Substitutions in a minibinder against a DUF2284 domain-containing protein

The target is a DUF2284 domain-containing protein from Bacillota, possibly a single domain of it: MNGKELIKLALDLGFADAAVIHTEDLVFVPNFRALCEENLCGKYGVNYACPPDCGTVAQMREKVLHWRQALVLQTMWDIDDPLDQAQIKPVKSQHNQLTRQLIDKAGEPGLMIGASGCSLCNPCAVTEEQPCRFPKLQYSCMSAYCIFVKDMAERCHMDYDCAPGITAFFSMYCFDERTL

The starting binder is a 93-residue minibinder: SDERIDEQARAILEAIMSHGGENSPPLSERFTPDQLERMLRVFLRAFADDEDDEELEELLEELEEPEDPEEREELAEKLASEFFSFWVHFFLN

Computed backbone of the complex, before any changes:
């Protein structure tokens, strides 16, 4: 599928917005890794898709730049406290399920970057010192890639700061157009 | 540069802790001042070497050159709002 077909598919699936940009236009900020190392979300070192096991910033950047295009995907939700895990977890799961559906319907190789780190297993196999159970389905979040989401949203002409009580979530499908 | 970041972090933290902007949600209810200061230092350091956000850089420069106390307070509140928005999306994504 080409970029226009993917955007139409995303909107038909129920994403609030979708846009295609070049992966070279993404801004990576290595210093963002320090926020993960503070472990404020609690996932540092306990998920293969999070630091340190997900790799260095340079390695993560190379994974993205392997692909030429990025389909940026947005949903919007009625969430009055975006720091409340009880409100956030089911929404992140729904957003990532929708992202997976899009990628499966696209039927092409690519990279999934989720609205959260991988949640296929609870707990992650890394906590039991076992290999990842689903290495082909594993995905990391935008923050693990150190992607500057504000800049990305602006380039896509997407709302980054929503109205009070509305929270936006972002994910990405990195791919190569078939004309390449 | 660390002294600059310390001064900036304190000004923004003061704005967060005061009952100021309507777009400064209750970070003070979820994080301790020490946690907020560490988060602010990482935020400020991430953009100290980043030339892609000219608007943020201008606000930081204006905060260091205050014309009067009211302008300084207004700038700190704008930066607190930017910090909150950044943290929310970093935490969510």

The binder meets the target mainly through its second and fourth helices. Helix 2 lies against a target helix carrying F32, A34, L35 and E38. Helix 4 and the C-terminus reach the same helix, along with target loops around P82, M142 and Y160 and a strand carrying F169 and F170. Salt bridges form with target D81, E38 and K150. All structures and statements about binding here come from computation, and none from measurement.

Each variant is compared with the parent sequence, meaning the best design up to that point. Substitutions always name binder residues.

The first variant is R45F/D50T, both in helix 2. Binder R45 only grazes target N31, and D50 has no lasting contact. With R45F/D50T, the predicted association with the target seems to hold, and the parent stays. F45 also just brushes N31, and T50 finds no partner. Binder R30 gains a hydrogen bond to the backbone of target L83, but the substituted side chains probably sit too far out to matter in this pose.

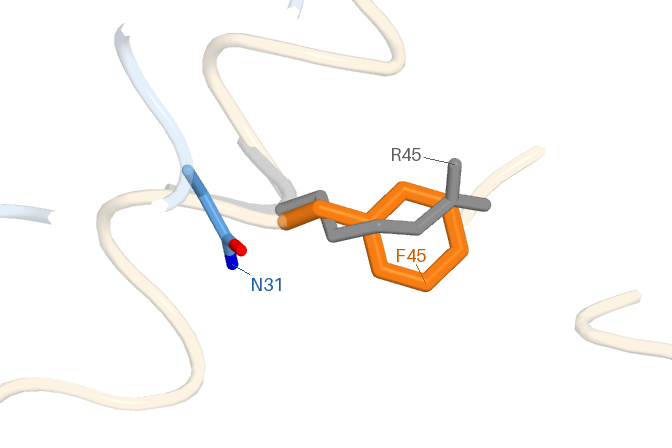
R45F beside target N31, with the old side chain in gray, the new one in orange and target residues in blue. Dashes in these pictures mark polar contacts in a single prediction; the text follows the consensus of the predictions, so the two can differ.

V42L changes a helix 2 valine that packs against target A34 and L35. In simulations of the complex, the variant is predicted to bind more favorably than the parent, and it becomes the new parent sequence. L42 keeps L35 and trades A34 for E38, while the hydrogen bond from binder R30 to target L83 appears again. Leucine reaches farther and suits a helix better than valine, so it plausibly lies more snugly along the target helix.

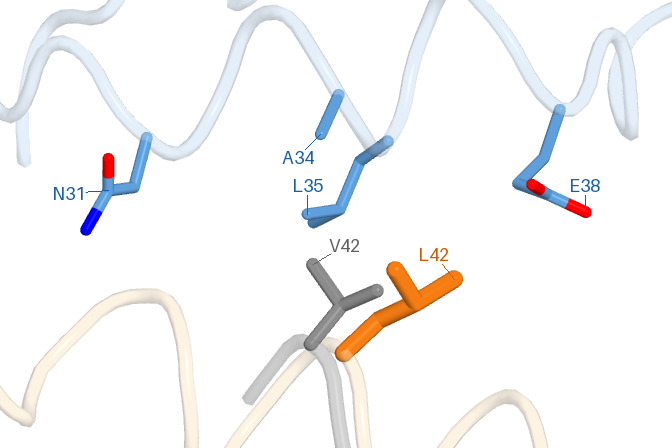
V42L with target N31, A34, L35 and E38.

A46I, one turn along, replaces an alanine resting on target F32. It appears inconsequential for predicted binding and is not kept. I46 touches target N31, F32 and L35, but binder R30 and R45 lose hydrogen bonds to L83 and N31. The extra packing may be offset by the cost of making room for a branched side chain.

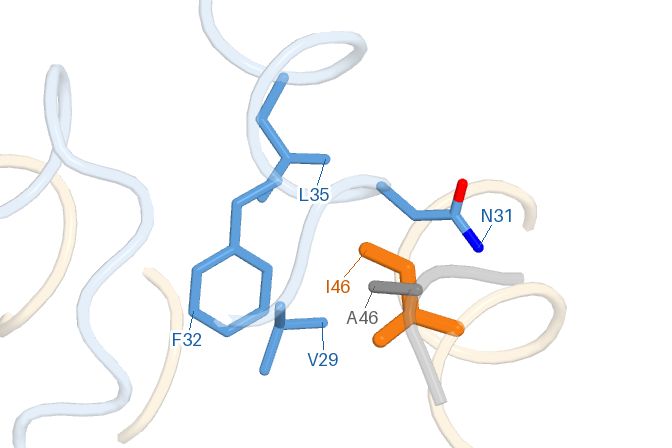
A46I with target V29, N31, F32 and L35.

F47M alters the adjacent phenylalanine, which packs against target F32 and F148. This binder is predicted to bind more weakly than the parent, so F47 stays. M47 keeps F32 but loses F148, although binder D49 gains a hydrogen bond to target N31. In this setting, the slimmer methionine seems to cover the aromatic patch less completely.

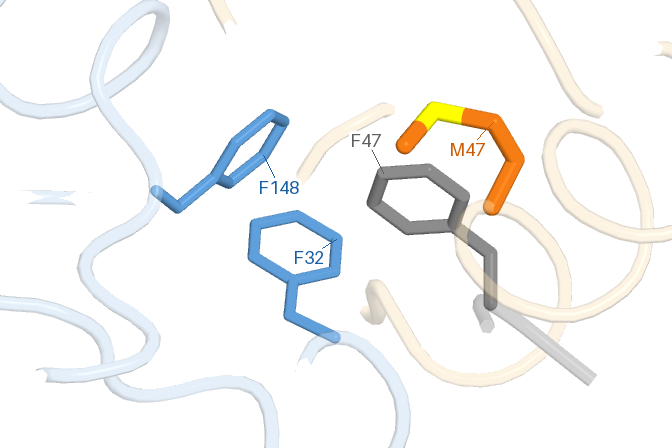
F47M with target F32 and F148.

F91Y adds a hydroxyl to a helix 4 ring that, in the current parent, lies against target L40 and L83. As a result, computed affinity holds, and the parent is unchanged. Y91 keeps those contacts, adds C41, and hydrogen bonds to Q85 and, through its backbone, to K92. The new bonds may do little more than repay the water they displace.

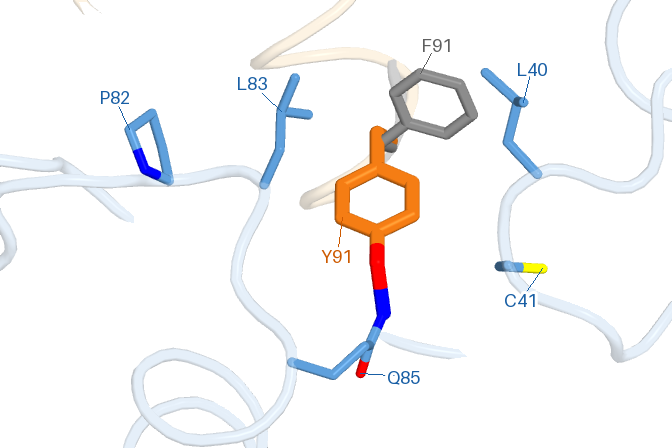
F91Y with target L40, C41, P82, L83 and Q85.

E82F replaces a helix 4 glutamate that forms a salt bridge with target K150. Here predicted binding improves, and the substitution is carried forward. F82 packs against K150, as does binder D53, and binder L42 and F43 pick up target A34 and F32. Against that, binder R45 and S85 lose hydrogen bonds and W87 leaves target L40. An exposed salt bridge is often worth little, and covering the lysine's hydrocarbon stem with a ring may be worth more.

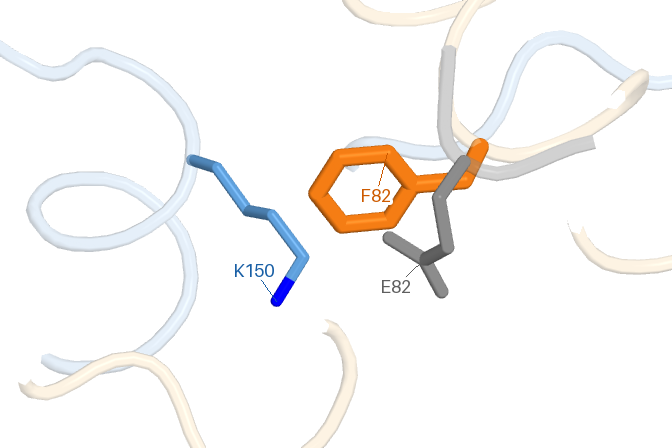
E82F with target K150.

A46Y puts a large ring in place of the alanine, which now touches target N31 and F32. With A46Y, the modelled association seems to deteriorate sharply, and the variant is dropped. Y46 merely skims target V29 and N31. Binder S85 regains its hydrogen bond to target D161, but binder F31, R38 and L42 lose packing against L40, E38 and A34. The ring likely cannot fit between the helices and shifts the binder.

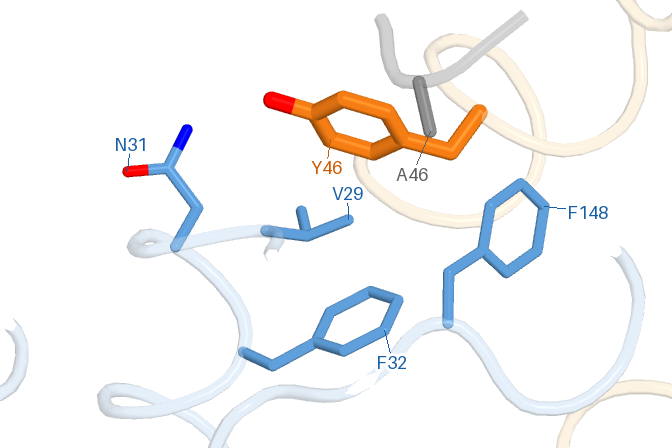
A46Y with target V29, N31, F32 and F148, the old binder laid onto the new pose.

F47M/S85N changes both contact helices. Binder F47 packs against target V29, F32 and F148, while S85 rests on Y160 and hydrogen bonds to the C162 backbone. In the modelled complex, this variant is expected to bind more favorably than the parent, and both substitutions are kept. M47 retains F32 and F148. N85 preserves the serine's contacts and adds hydrogen bonds to Y160 and D161, and binder D50 settles against target V29, P30 and N31. The longer amide seems well matched to this polar loop. Since F47M alone was unfavorable, it is tempting to credit S85N, but that test used an earlier parent and S85N is never tested alone.

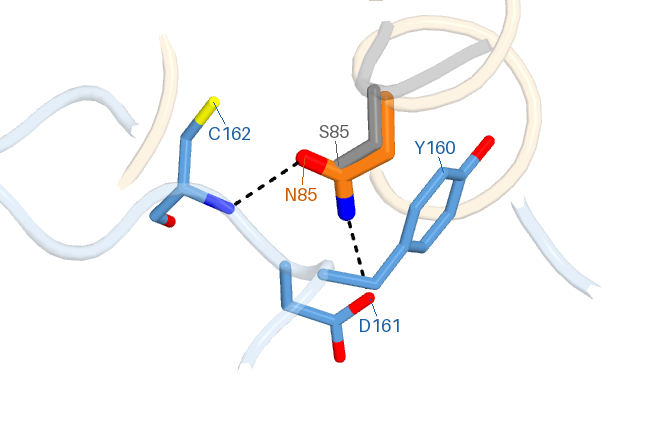
S85N with target Y160, D161 and C162.

In A46I/H89N, the alanine again starts against target N31 and F32. Binder H89, in helix 4, hydrogen bonds to the backbone of target Y160 and packs against Y160, A168 and F170. The pair appears strongly detrimental to predicted binding and is discarded. N89 still engages Y160 but leaves A168 and F170. I46 adds L35, while binder F43 and M47 come off target F32 and M47 also loses F148. A few gains elsewhere in helix 4 and the tail evidently do not compensate, and either substitution could be responsible.

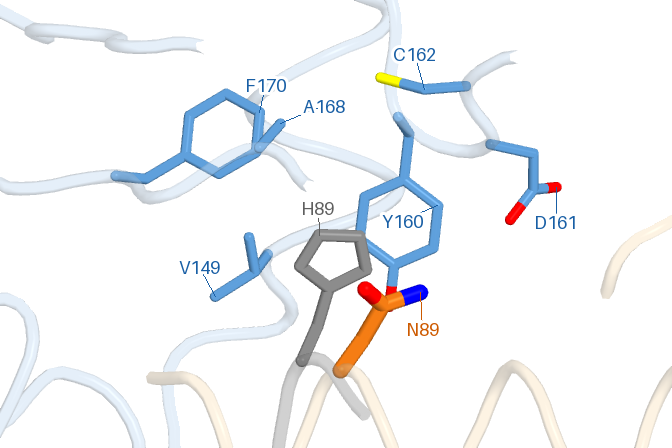
H89N with target V149, Y160, D161, C162, A168 and F170.

V88L lengthens a helix 4 side chain that sits on target P82. This binder is expected to bind more weakly than the parent, so V88 remains. L88 still touches only P82, while binder F43 loses target F32 and D50 loses V29 and P30. The added bulk finds no new partner and may nudge helix 2 out of place.

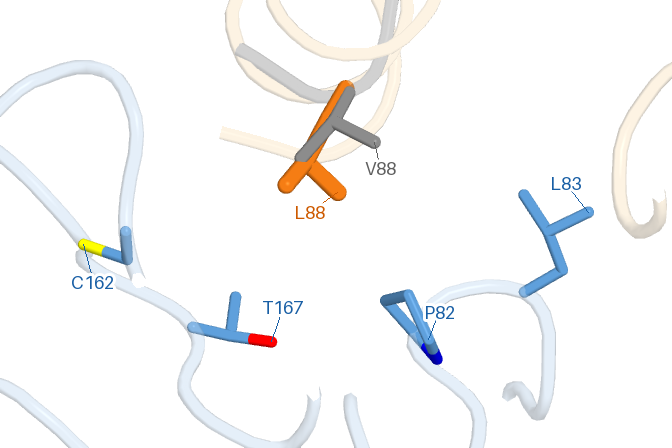
V88L with target P82, L83, C162 and T167.

R30F/F91I pairs a loop substitution with one in helix 4. Binder R30 forms a salt bridge with target D81 and packs against L83. F91 packs against L40 and C41, with a backbone hydrogen bond to K92. With both replaced, predicted affinity holds, and neither is adopted. F30 lies against D81 and L83 without the salt bridge, and I91 keeps only L40. Both positions seem tolerant, though a gain at one could hide a loss at the other.

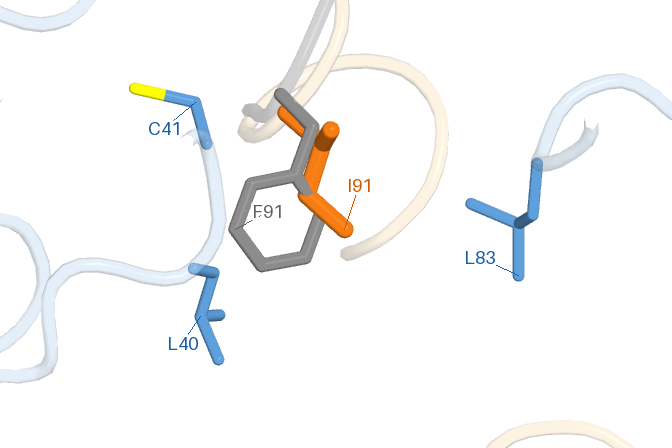
F91I with target L40, C41 and L83.

R38N/A46M changes two helix 2 residues: an arginine that packs against and forms a salt bridge with target E38, and the alanine on N31 and F32. The takeaway is that computed binding deteriorates greatly, and the parent stands. N38 has no lasting contact, M46 touches only N31, and binder F43 loses target F32. The lost charge pair and crowding at position 46 are both plausible causes, and this variant cannot separate them.

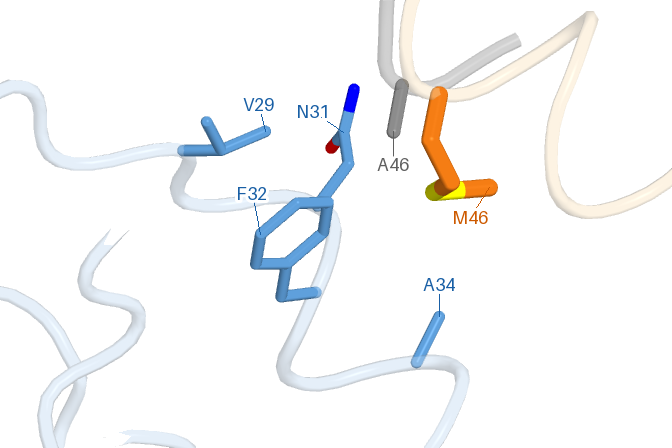
A46M with target V29, N31, F32 and A34.

A46I is then tried alone on the current parent, where the alanine still contacts target N31 and F32. With A46I, the predicted association seems to deteriorate markedly, so A46 stays. I46 again adds L35, and binder W87 gains target L40, but binder F31, F43 and D50 lose L40, F32 and P30. The same substitution was neutral before E82F, F47M and S85N entered, which suggests that the newer arrangement has less room to spare. It could also account for the A46I/H89N result without any contribution from H89N.

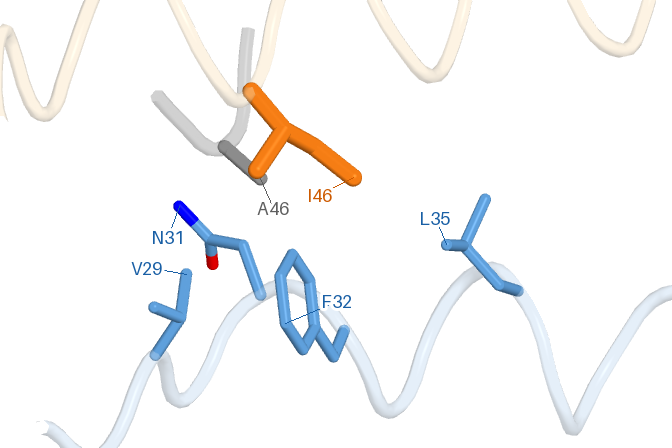
A46I on the later parent, with target V29, N31, F32 and L35.

H89K replaces the histidine that packs against target Y160, A168 and F170 and bonds to the Y160 backbone. In simulations, the variant is predicted to bind far less favorably than the parent and is set aside. K89 keeps the hydrogen bond but none of the packing. Binder W87 gains target L40, while F43 and D50 lose packing on the target. Lysine and asparagine both bond to Y160 yet miss A168 and F170, so the flat ring is probably what matters.

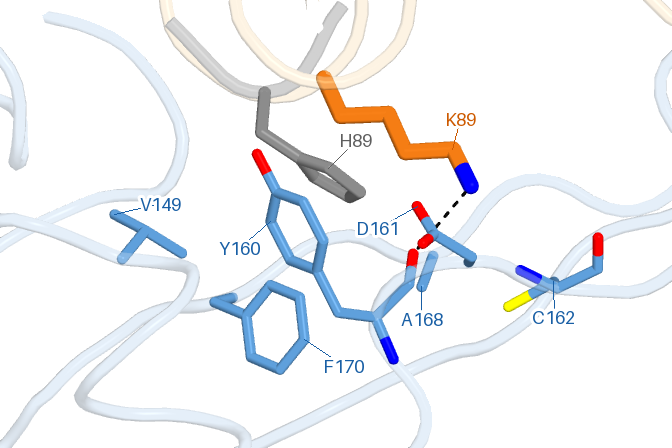
H89K with target V149, Y160, D161, C162, A168 and F170.

F84V shrinks a helix 4 residue lying across target P82 and L83. It appears highly detrimental to modelled binding and is not carried forward. V84 makes no lasting contact. Binder L27 picks up target L83, but binder F31, L42 and D50 lose L40, A34 and P30. Valine is likely too short to reach this hydrophobic loop, and its loss of contact seems to unsettle the wider interface.

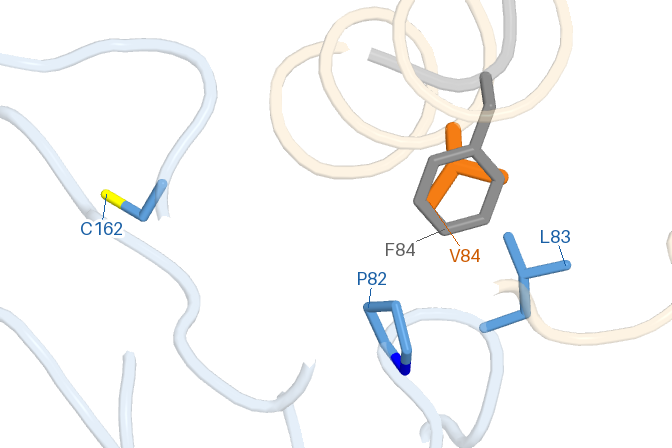
F84V with target P82, L83 and C162.

The best design overall carries V42L/F47M/E82F/S85N. It is predicted to bind far better than the start, with a confidently modelled interface. Its sequence is: SDERIDEQARAILEAIMSHGGENSPPLSERFTPDQLERMLRLFLRAMADDEDDEELEELLEELEEPEDPEEREELAEKLASFFFNFWVHFFLN

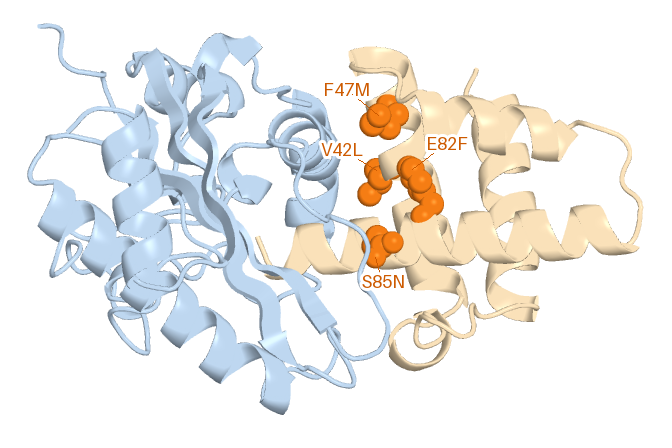
The whole final complex, with the target in pale blue, the binder in pale orange and the side chains that differ from the start as orange spheres.

The predictions favor a binder that lies close against the target helix bearing F32 and L35. That means leucine at binder position 42, alanine at 46, and a hydrophobic residue at 47 that reaches target F148, which methionine does in the later parent. Binder F86 and F90 also cover F32 and L35, and L92 and N93 engage the target near F169 and M142, though none of these four is varied.

Along helix 4, the predictions favor phenylalanine at 82 against target K150, phenylalanine at 84 over P82 and L83, valine at 88, and histidine at 89 against Y160, A168 and F170. Asparagine at 85 suits the Y160 to C162 loop, with the caveat that it arrives together with M47. The salt bridge from binder R38 to target E38 is prudent to keep, although its value is not isolated. Positions 30, 45 and 91 look more permissive, as does 50 before it comes to touch the target. The changes to avoid are added bulk at 46 or 88 and loss of the ring at 84 or 89.